# A helix and a strand on the edge of a WD-repeat protein

The surface covered by the binder centered on the first strand of a WD-repeat-containing protein from Spiruromorpha nematodes, along with neighboring strands and loops. The 63-residue minibinder laid its first helix over one side of this strand and paired its own second strand with the exposed edge.

Target sequence: MPFIFLGTYRPLLKCFDVSDLSLKFSRGLDADVVKMAVLSEDYSKFVLLEEERYVEVHVAYGRYFRMRIPKFGHDMAFCHEVSDLYIVGNGSEIFRLNLEEGKFLAPLMTSSSSLTCCEFNRDHHLFICGTNDGRIEAWDHRDADRCAILDCAIRFQTNNR

Starting binder: SDEEDEAEDLEEVFELLVELAASLAKFVKAAGPGFKKAELDVELPMKKPSRPPLRVRAFIFAN

The two are predicted to dock like this:
């Protein structure tokens, strides 16, 4: 069931159903949206990465909670198995926020000064992030161990994440 | 008046967002069942040339 979420400067978040263009909801926010991650298959639960270093969790009836993060965020990814939200941004840290407890775990420390993007590979239990110096780091999220660093400097123009 | 100008701006913003949603919905339907998600930044011109464009960040999730 496709949905379109539009974030604008007031700041607002509007959700439209693709099939009939009906407005599903309009919610006021406290900051502009940087990124969005879906937490449920029916898209009723989601998390927003907001400017001014916030994350905001929404459920079907509205905002569930909002929390300040330690540094500016660029991207985030959600691990459904343990309800951990991984956040990367303008520091070397991969922040991990457990959404059930509302608590940060110990951050994972990368070899780069900032991180640009991230994603989970569910099939292989990996968290993958792109670095500002053109590398890809892969971490086994079960052990909190870095499994690989891929140097993509030669492939930067063709395969950057 | 400033109040009339603000009300006109709010109506225009809503109309622009509906038009954007309609355009994106056409794209999603044309993209077919393999399409999963997209994110984009869009600037929409306002009718009054003195107004800055409306900035919208769009997130599309398809099954």
């Amino acid at each position: 069931m496709p949905f379109i979420f539009l974030g604008t400067y007031r700041p607002l978040l509007k959700c439209f159903d693709v099939s009939d263009l009906s407005l599903k909801f309009s919610r006021g926010l406290d900051a502009d949206v940087v990124k969005m991650a879906v937490l449920s298959e029916d898209y009723s639960k989601f998390v927003l990465l907001e400017e001014e270093r916030y994350v905001e969790v929404h459920v079907a009836y509205g905002r569930y909670f909002r929390m300040r993060i330690p540094k500016f965020g660029h991207d985030m990814a959600f691990c459904h198995e343990v309800s951990d939200l991984y956040i990367v941004g303008n520091g070397s840290e991969i922040f991990r926020l457990n959404l059930e407890e509302g608590k940060f775990l110990a951050p994972l420390m990368t070899s780069s000064s900032s991180l640009t993007c991230c994603e989970f590979n569910r099939d292989h239990h990996l968290f993958i992030c792109g670095t500002n110096d053109g590398r890809i780091e892969a971490w086994d999220h079960r052990d909190a161990d870095r499994c690989a660093i891929l140097d993509c400097a030669i492939r930067f123009q063709t395969n950057n994440r | 008046s400033d109040e009339e100008d603000e009300a006109e701006d709010l109506e225009e913003v809503f109309e622009l967002l509906v038009e954007l949603a309609a355009s994106l919905a056409k794209f999603v339907k044309a993209a077919g069942p393999g399409f999963k998600k997209a994110e984009l930044d869009v600037e929409l011109p306002m009718k009054k040339p003195s107004r800055p464009p409306l900035r919208v960040r769009a997130f599309i999730f398809a099954n």

All structures and binding outcomes were computed, not measured. Each step made one substitution in the incumbent, the best design up to that point.

## 1. L10F

Binder Leu10, in the helix, packed against target Arg10. With L10F, predicted binding was comparable to that of the starting design, which remained the incumbent. The phenylalanine found no steady partner, while binder Asn63 gained contact with target Tyr43. The leucine's packing apparently contributed little.

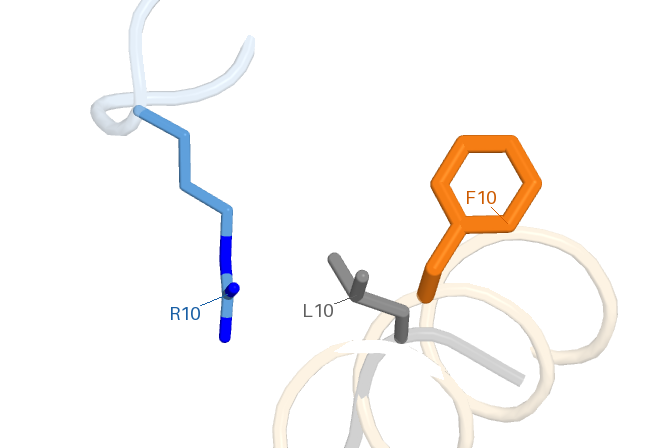
L10F beside target Arg10, with the old side chain in gray, the new one in orange and target residues in blue. Each close-up shows one of several predicted models, with close polar atoms joined by dashes; the discussion ignores those that don't recur across predictions.

## 2. F14D

Binder Phe14, a helical turn further on, only grazed target Lys14. The model placed F14D above the incumbent, and it was carried forward. The aspartate formed a salt bridge with that lysine, although binder Ala62 lost its backbone hydrogen bond to target Tyr43. A complementary charge probably served better here than an underused aromatic ring.

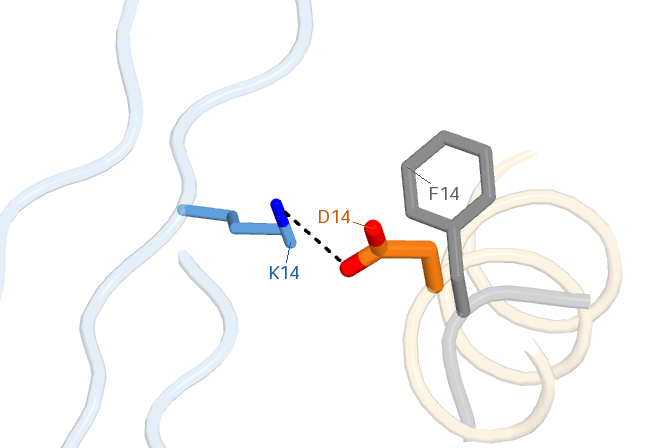
F14D with target Lys14.

## 3. A21W

Binder Ala21 rested against target Phe16 from the middle of the helix. The predicted effect of A21W was strongly unfavorable, and the variant could not be placed on the target with confidence. Most likely, a space suited to a methyl group could not accommodate an indole ring.

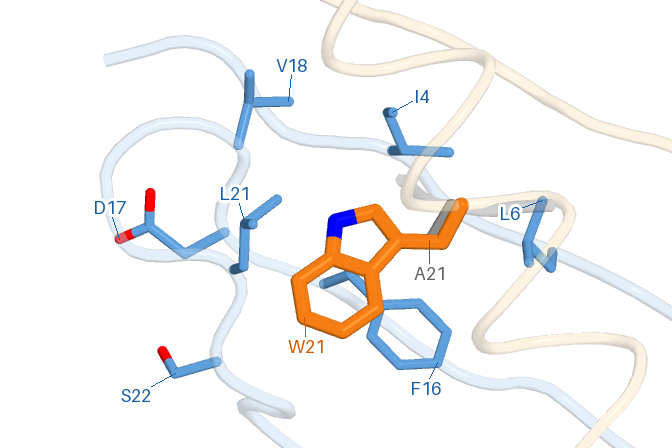
A21W among target Ile4, Leu6, Phe16, Val18 and Leu21.

## 4. M46E

Binder Met46 lay in a loop and had no lasting contact with the target. M46E impaired predicted binding and was set aside. The glutamate also lacked a steady partner, and binder Asn63 gained a hydrogen bond to target Tyr43. These contacts did not explain the decline.

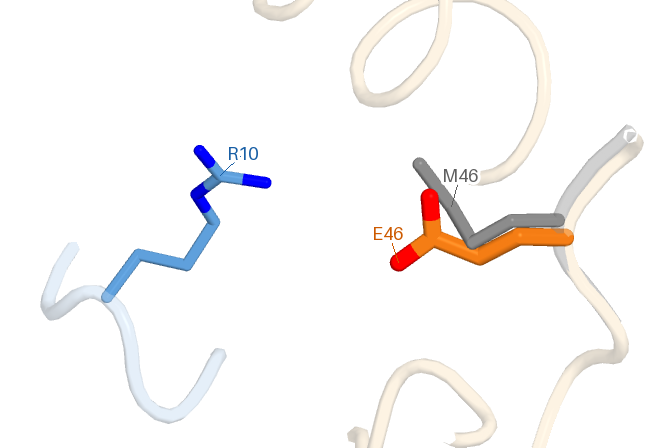
M46E with target Arg10.

## 5. F61L

Binder Phe61, in the second strand, paired its backbone with target Phe3 and packed against target Phe5, Met36, Val38 and Tyr43. The prediction for F61L was a loss. Leucine preserved the pairing and most of the packing but no longer reached Val38, suggesting that the larger ring filled this hydrophobic patch better.

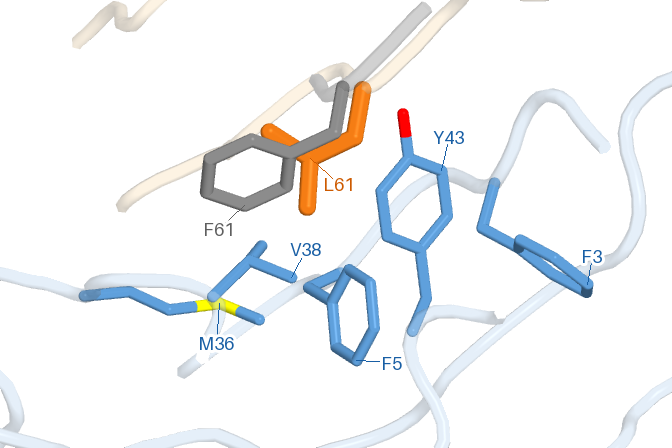
F61L with target Phe3, Phe5, Met36, Val38 and Tyr43.

## 6. K29L

Binder Lys29, late in the helix, leaned on target Val18. Relative to the incumbent, K29L lowered predicted affinity. Leucine touched the same valine, and binder Ala62 recovered its hydrogen bond to target Tyr43, so the contacts offered no clear cause. Lysine's hydrocarbon stem may already have supplied all the useful packing.

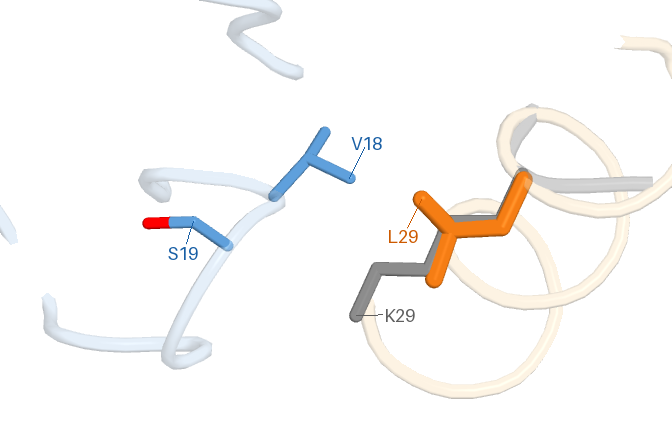
K29L near target Val18 and Ser19.

## 7. L17P

Binder Leu17 reached from the helix to target Leu6, Thr8 and Lys14. The L17P variant was predicted to bind far more weakly, and its position on the target was uncertain. Proline lacks the amide hydrogen needed for helical hydrogen bonding, so it probably distorted the helix as well as removing a well-placed side chain.

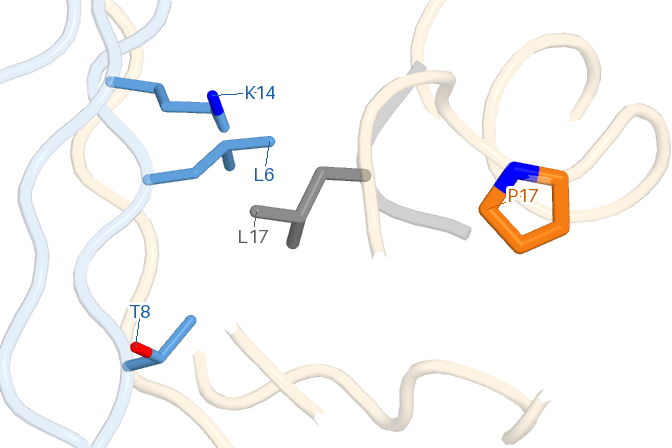
L17P laid onto the earlier design's pose, with target Leu6, Thr8 and Lys14.

## 8. L24F

Binder Leu24, on the same helical face, packed against target Ile4. The model ranked L24F below the incumbent. The phenylalanine kept that contact and also reached target Leu6, but its rigid ring may have crowded the fit between helix and target.

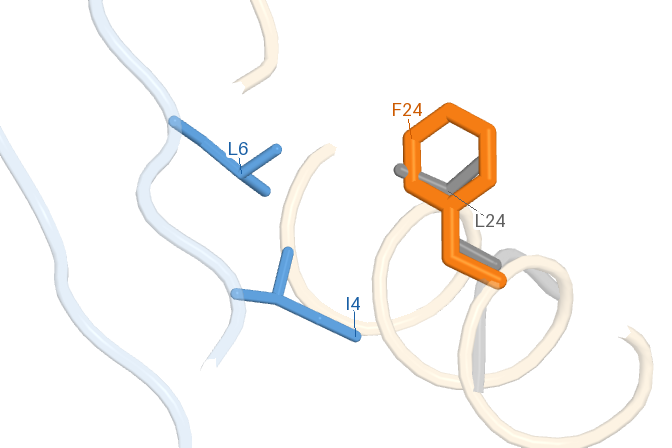
L24F with target Ile4 and Leu6.

## 9. V13T

Binder Val13, in the helix, lay against target Arg10. The computed effect of V13T was neutral, leaving the incumbent in place. Threonine, similar in shape but uncharged and polar, merely brushed the arginine. Hydrophobic contact seemed to matter little here.

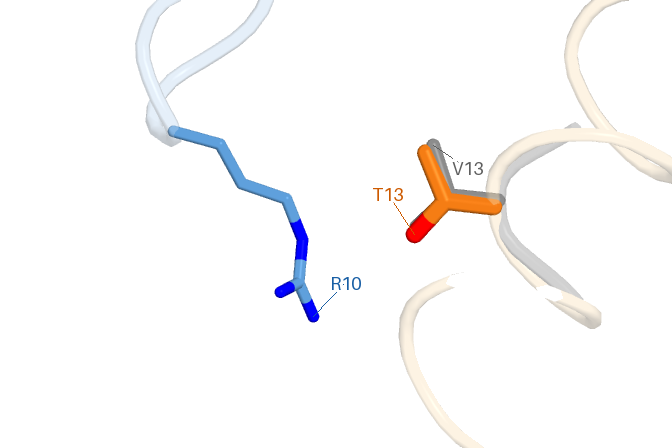
V13T beside target Arg10.

## 10. R57G

Binder Arg57, in the second strand, paired its backbone with target Gly7. It also packed against target Val34 and hydrogen-bonded to that residue's backbone, while lying near the like charge of target Lys35. R57G severely impaired predicted binding. Only the pairing with Gly7 survived. The lost contacts, and perhaps glycine's flexibility, apparently outweighed any relief from charge repulsion.

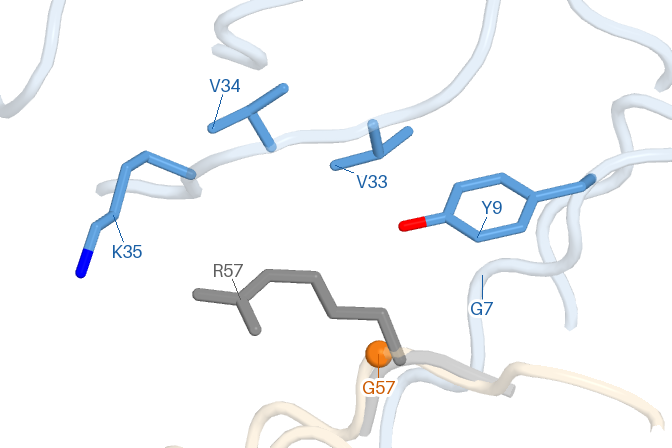
R57G with target Gly7, Tyr9, Val33, Val34 and Lys35.

## 11. V13E

Binder Val13 still packed against target Arg10. The prediction for V13E was a gain, and this variant became the incumbent, retaining F14D. The glutamate formed a salt bridge with the arginine. Since threonine had made little difference, the benefit probably came from charge and reach rather than polarity alone.

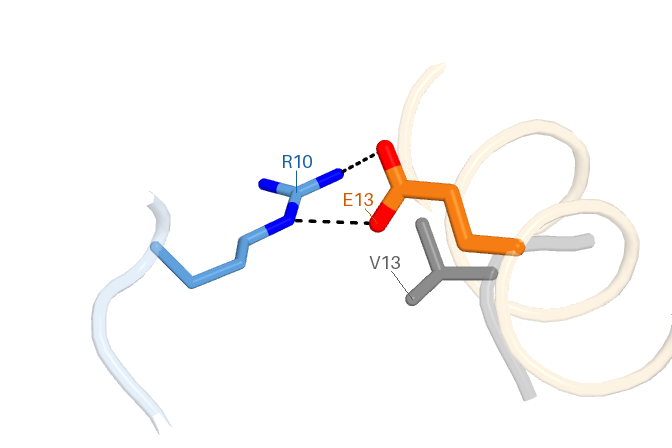
V13E beside target Arg10.

## 12. A22P

Binder Ala22, within the helix, made only glancing contact with target Leu21. A22P sharply lowered predicted affinity. The proline packed against that leucine, but binder Ala25, Val28 and Lys29 all lost contact with target Val18. A bend that displaced the later turns of the helix would account for this pattern.

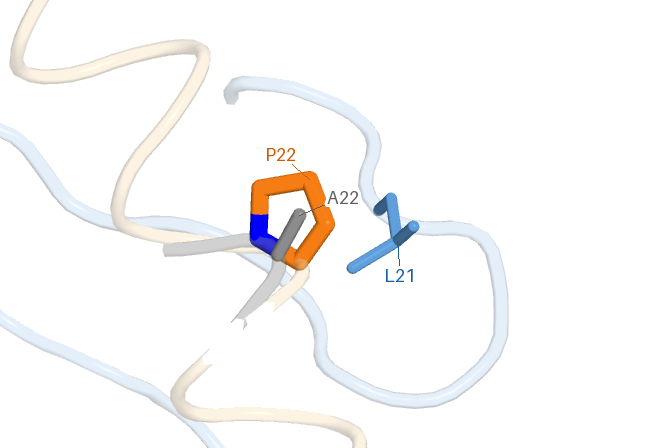
A22P with target Leu21.

## 13. R55M

Binder Arg55, in the second strand, packed against target Tyr9. With R55M, predicted binding was comparable, and the incumbent was kept. Methionine lay against the same ring, suggesting that a long, flexible side chain sufficed without a positive charge.

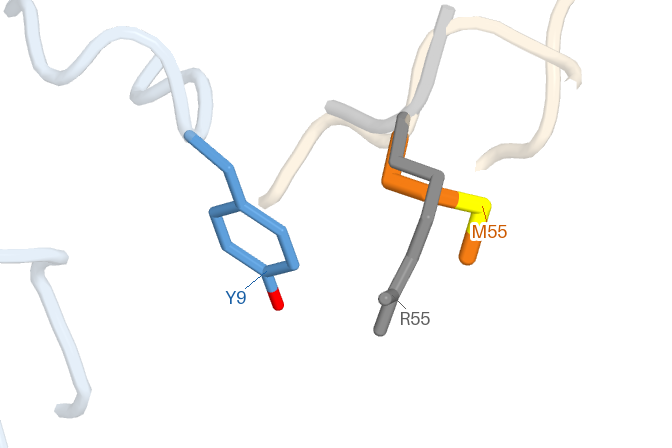
R55M with target Tyr9.

## 14. V56M

Binder Val56, next along the strand, touched target Leu6. The model put V56M below the incumbent. Methionine kept that contact and extended to target Thr8. The added reach may not have repaid the loss of valine's compact, branched shape, which favors strands.

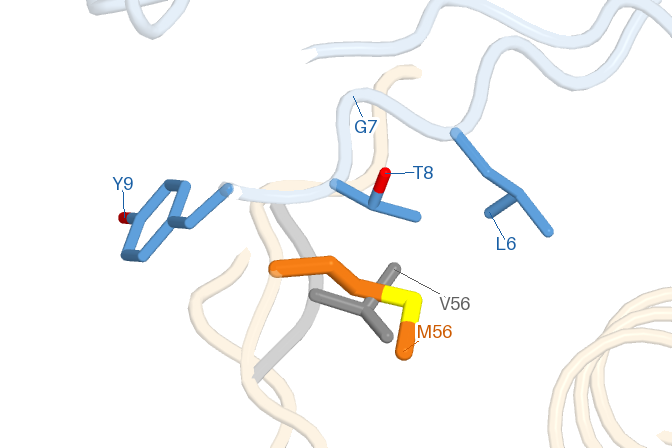
V56M with target Leu6, Gly7, Thr8 and Tyr9.

## 15. N63L

Binder Asn63, the last residue of the chain, touched target Met1 and Tyr43 and hydrogen-bonded to the tyrosine. The predicted effect of N63L was favorable, and it joined the incumbent. Leucine left Tyr43, paired its backbone with target Met1, and packed against target Phe3, Val38, Glu41 and Asp42. Longer strand pairing and new hydrophobic packing probably outweighed the losses, which included the contact of binder Phe59 with target Phe5.

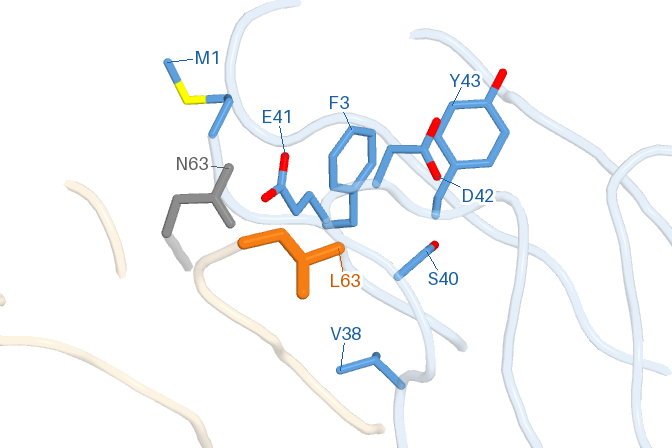
N63L with target Met1, Phe3, Val38, Glu41, Asp42 and Tyr43.

## 16. L10E

Binder Leu10 still rested on target Arg10. L10E left predicted binding about unchanged and was not retained. The glutamate packed against the arginine without forming a salt bridge, although binder Asp14 gained one to it. With binder Glu13 already engaging that arginine, another acid may have had little to add.

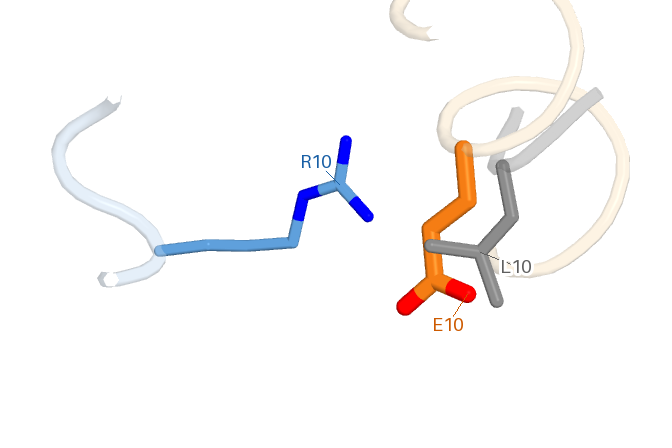
L10E beside target Arg10.

## What the target favored

The best design carried V13E/F14D/N63L. It was predicted to bind far better than the starting design, and its interface was modeled with confidence.

Final binder: SDEEDEAEDLEEEDELLVELAASLAKFVKAAGPGFKKAELDVELPMKKPSRPPLRVRAFIFAL

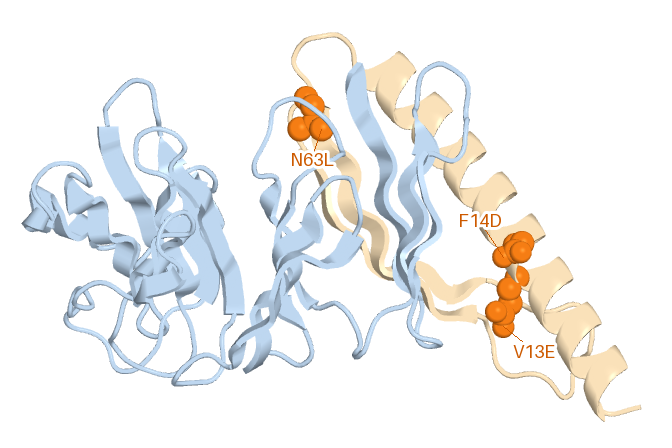
The final complex, with the target in pale blue, the binder in pale orange and side chains that differ from the start as orange spheres.

The predictions favored a binder strand paired with the target's edge, running from binder Arg57 through Phe59 and Phe61 to Leu63, opposite target Gly7, Phe5, Phe3 and Met1. Along the binder strand, they preferred valine to methionine at 56, arginine to glycine at 57, phenylalanine to leucine at 61, and leucine to asparagine at 63.

In the binder helix, they favored acids at 13 and 14, facing target Arg10 and Lys14. Leucines at binder positions 17 and 24 and a small alanine at 21 suited the largely hydrophobic surface around target Ile4, Leu6 and Phe16. Binder positions 10 and 55 tolerated the alternatives tried, whereas Lys29 and Met46 were better left alone, for reasons the contacts did not reveal.

The predictions argued most strongly against proline within the helix, tryptophan at binder position 21 and glycine at 57. Milder losses with larger side chains at 24 and 56 suggested that touching more of the target helped only where the side chain also fitted.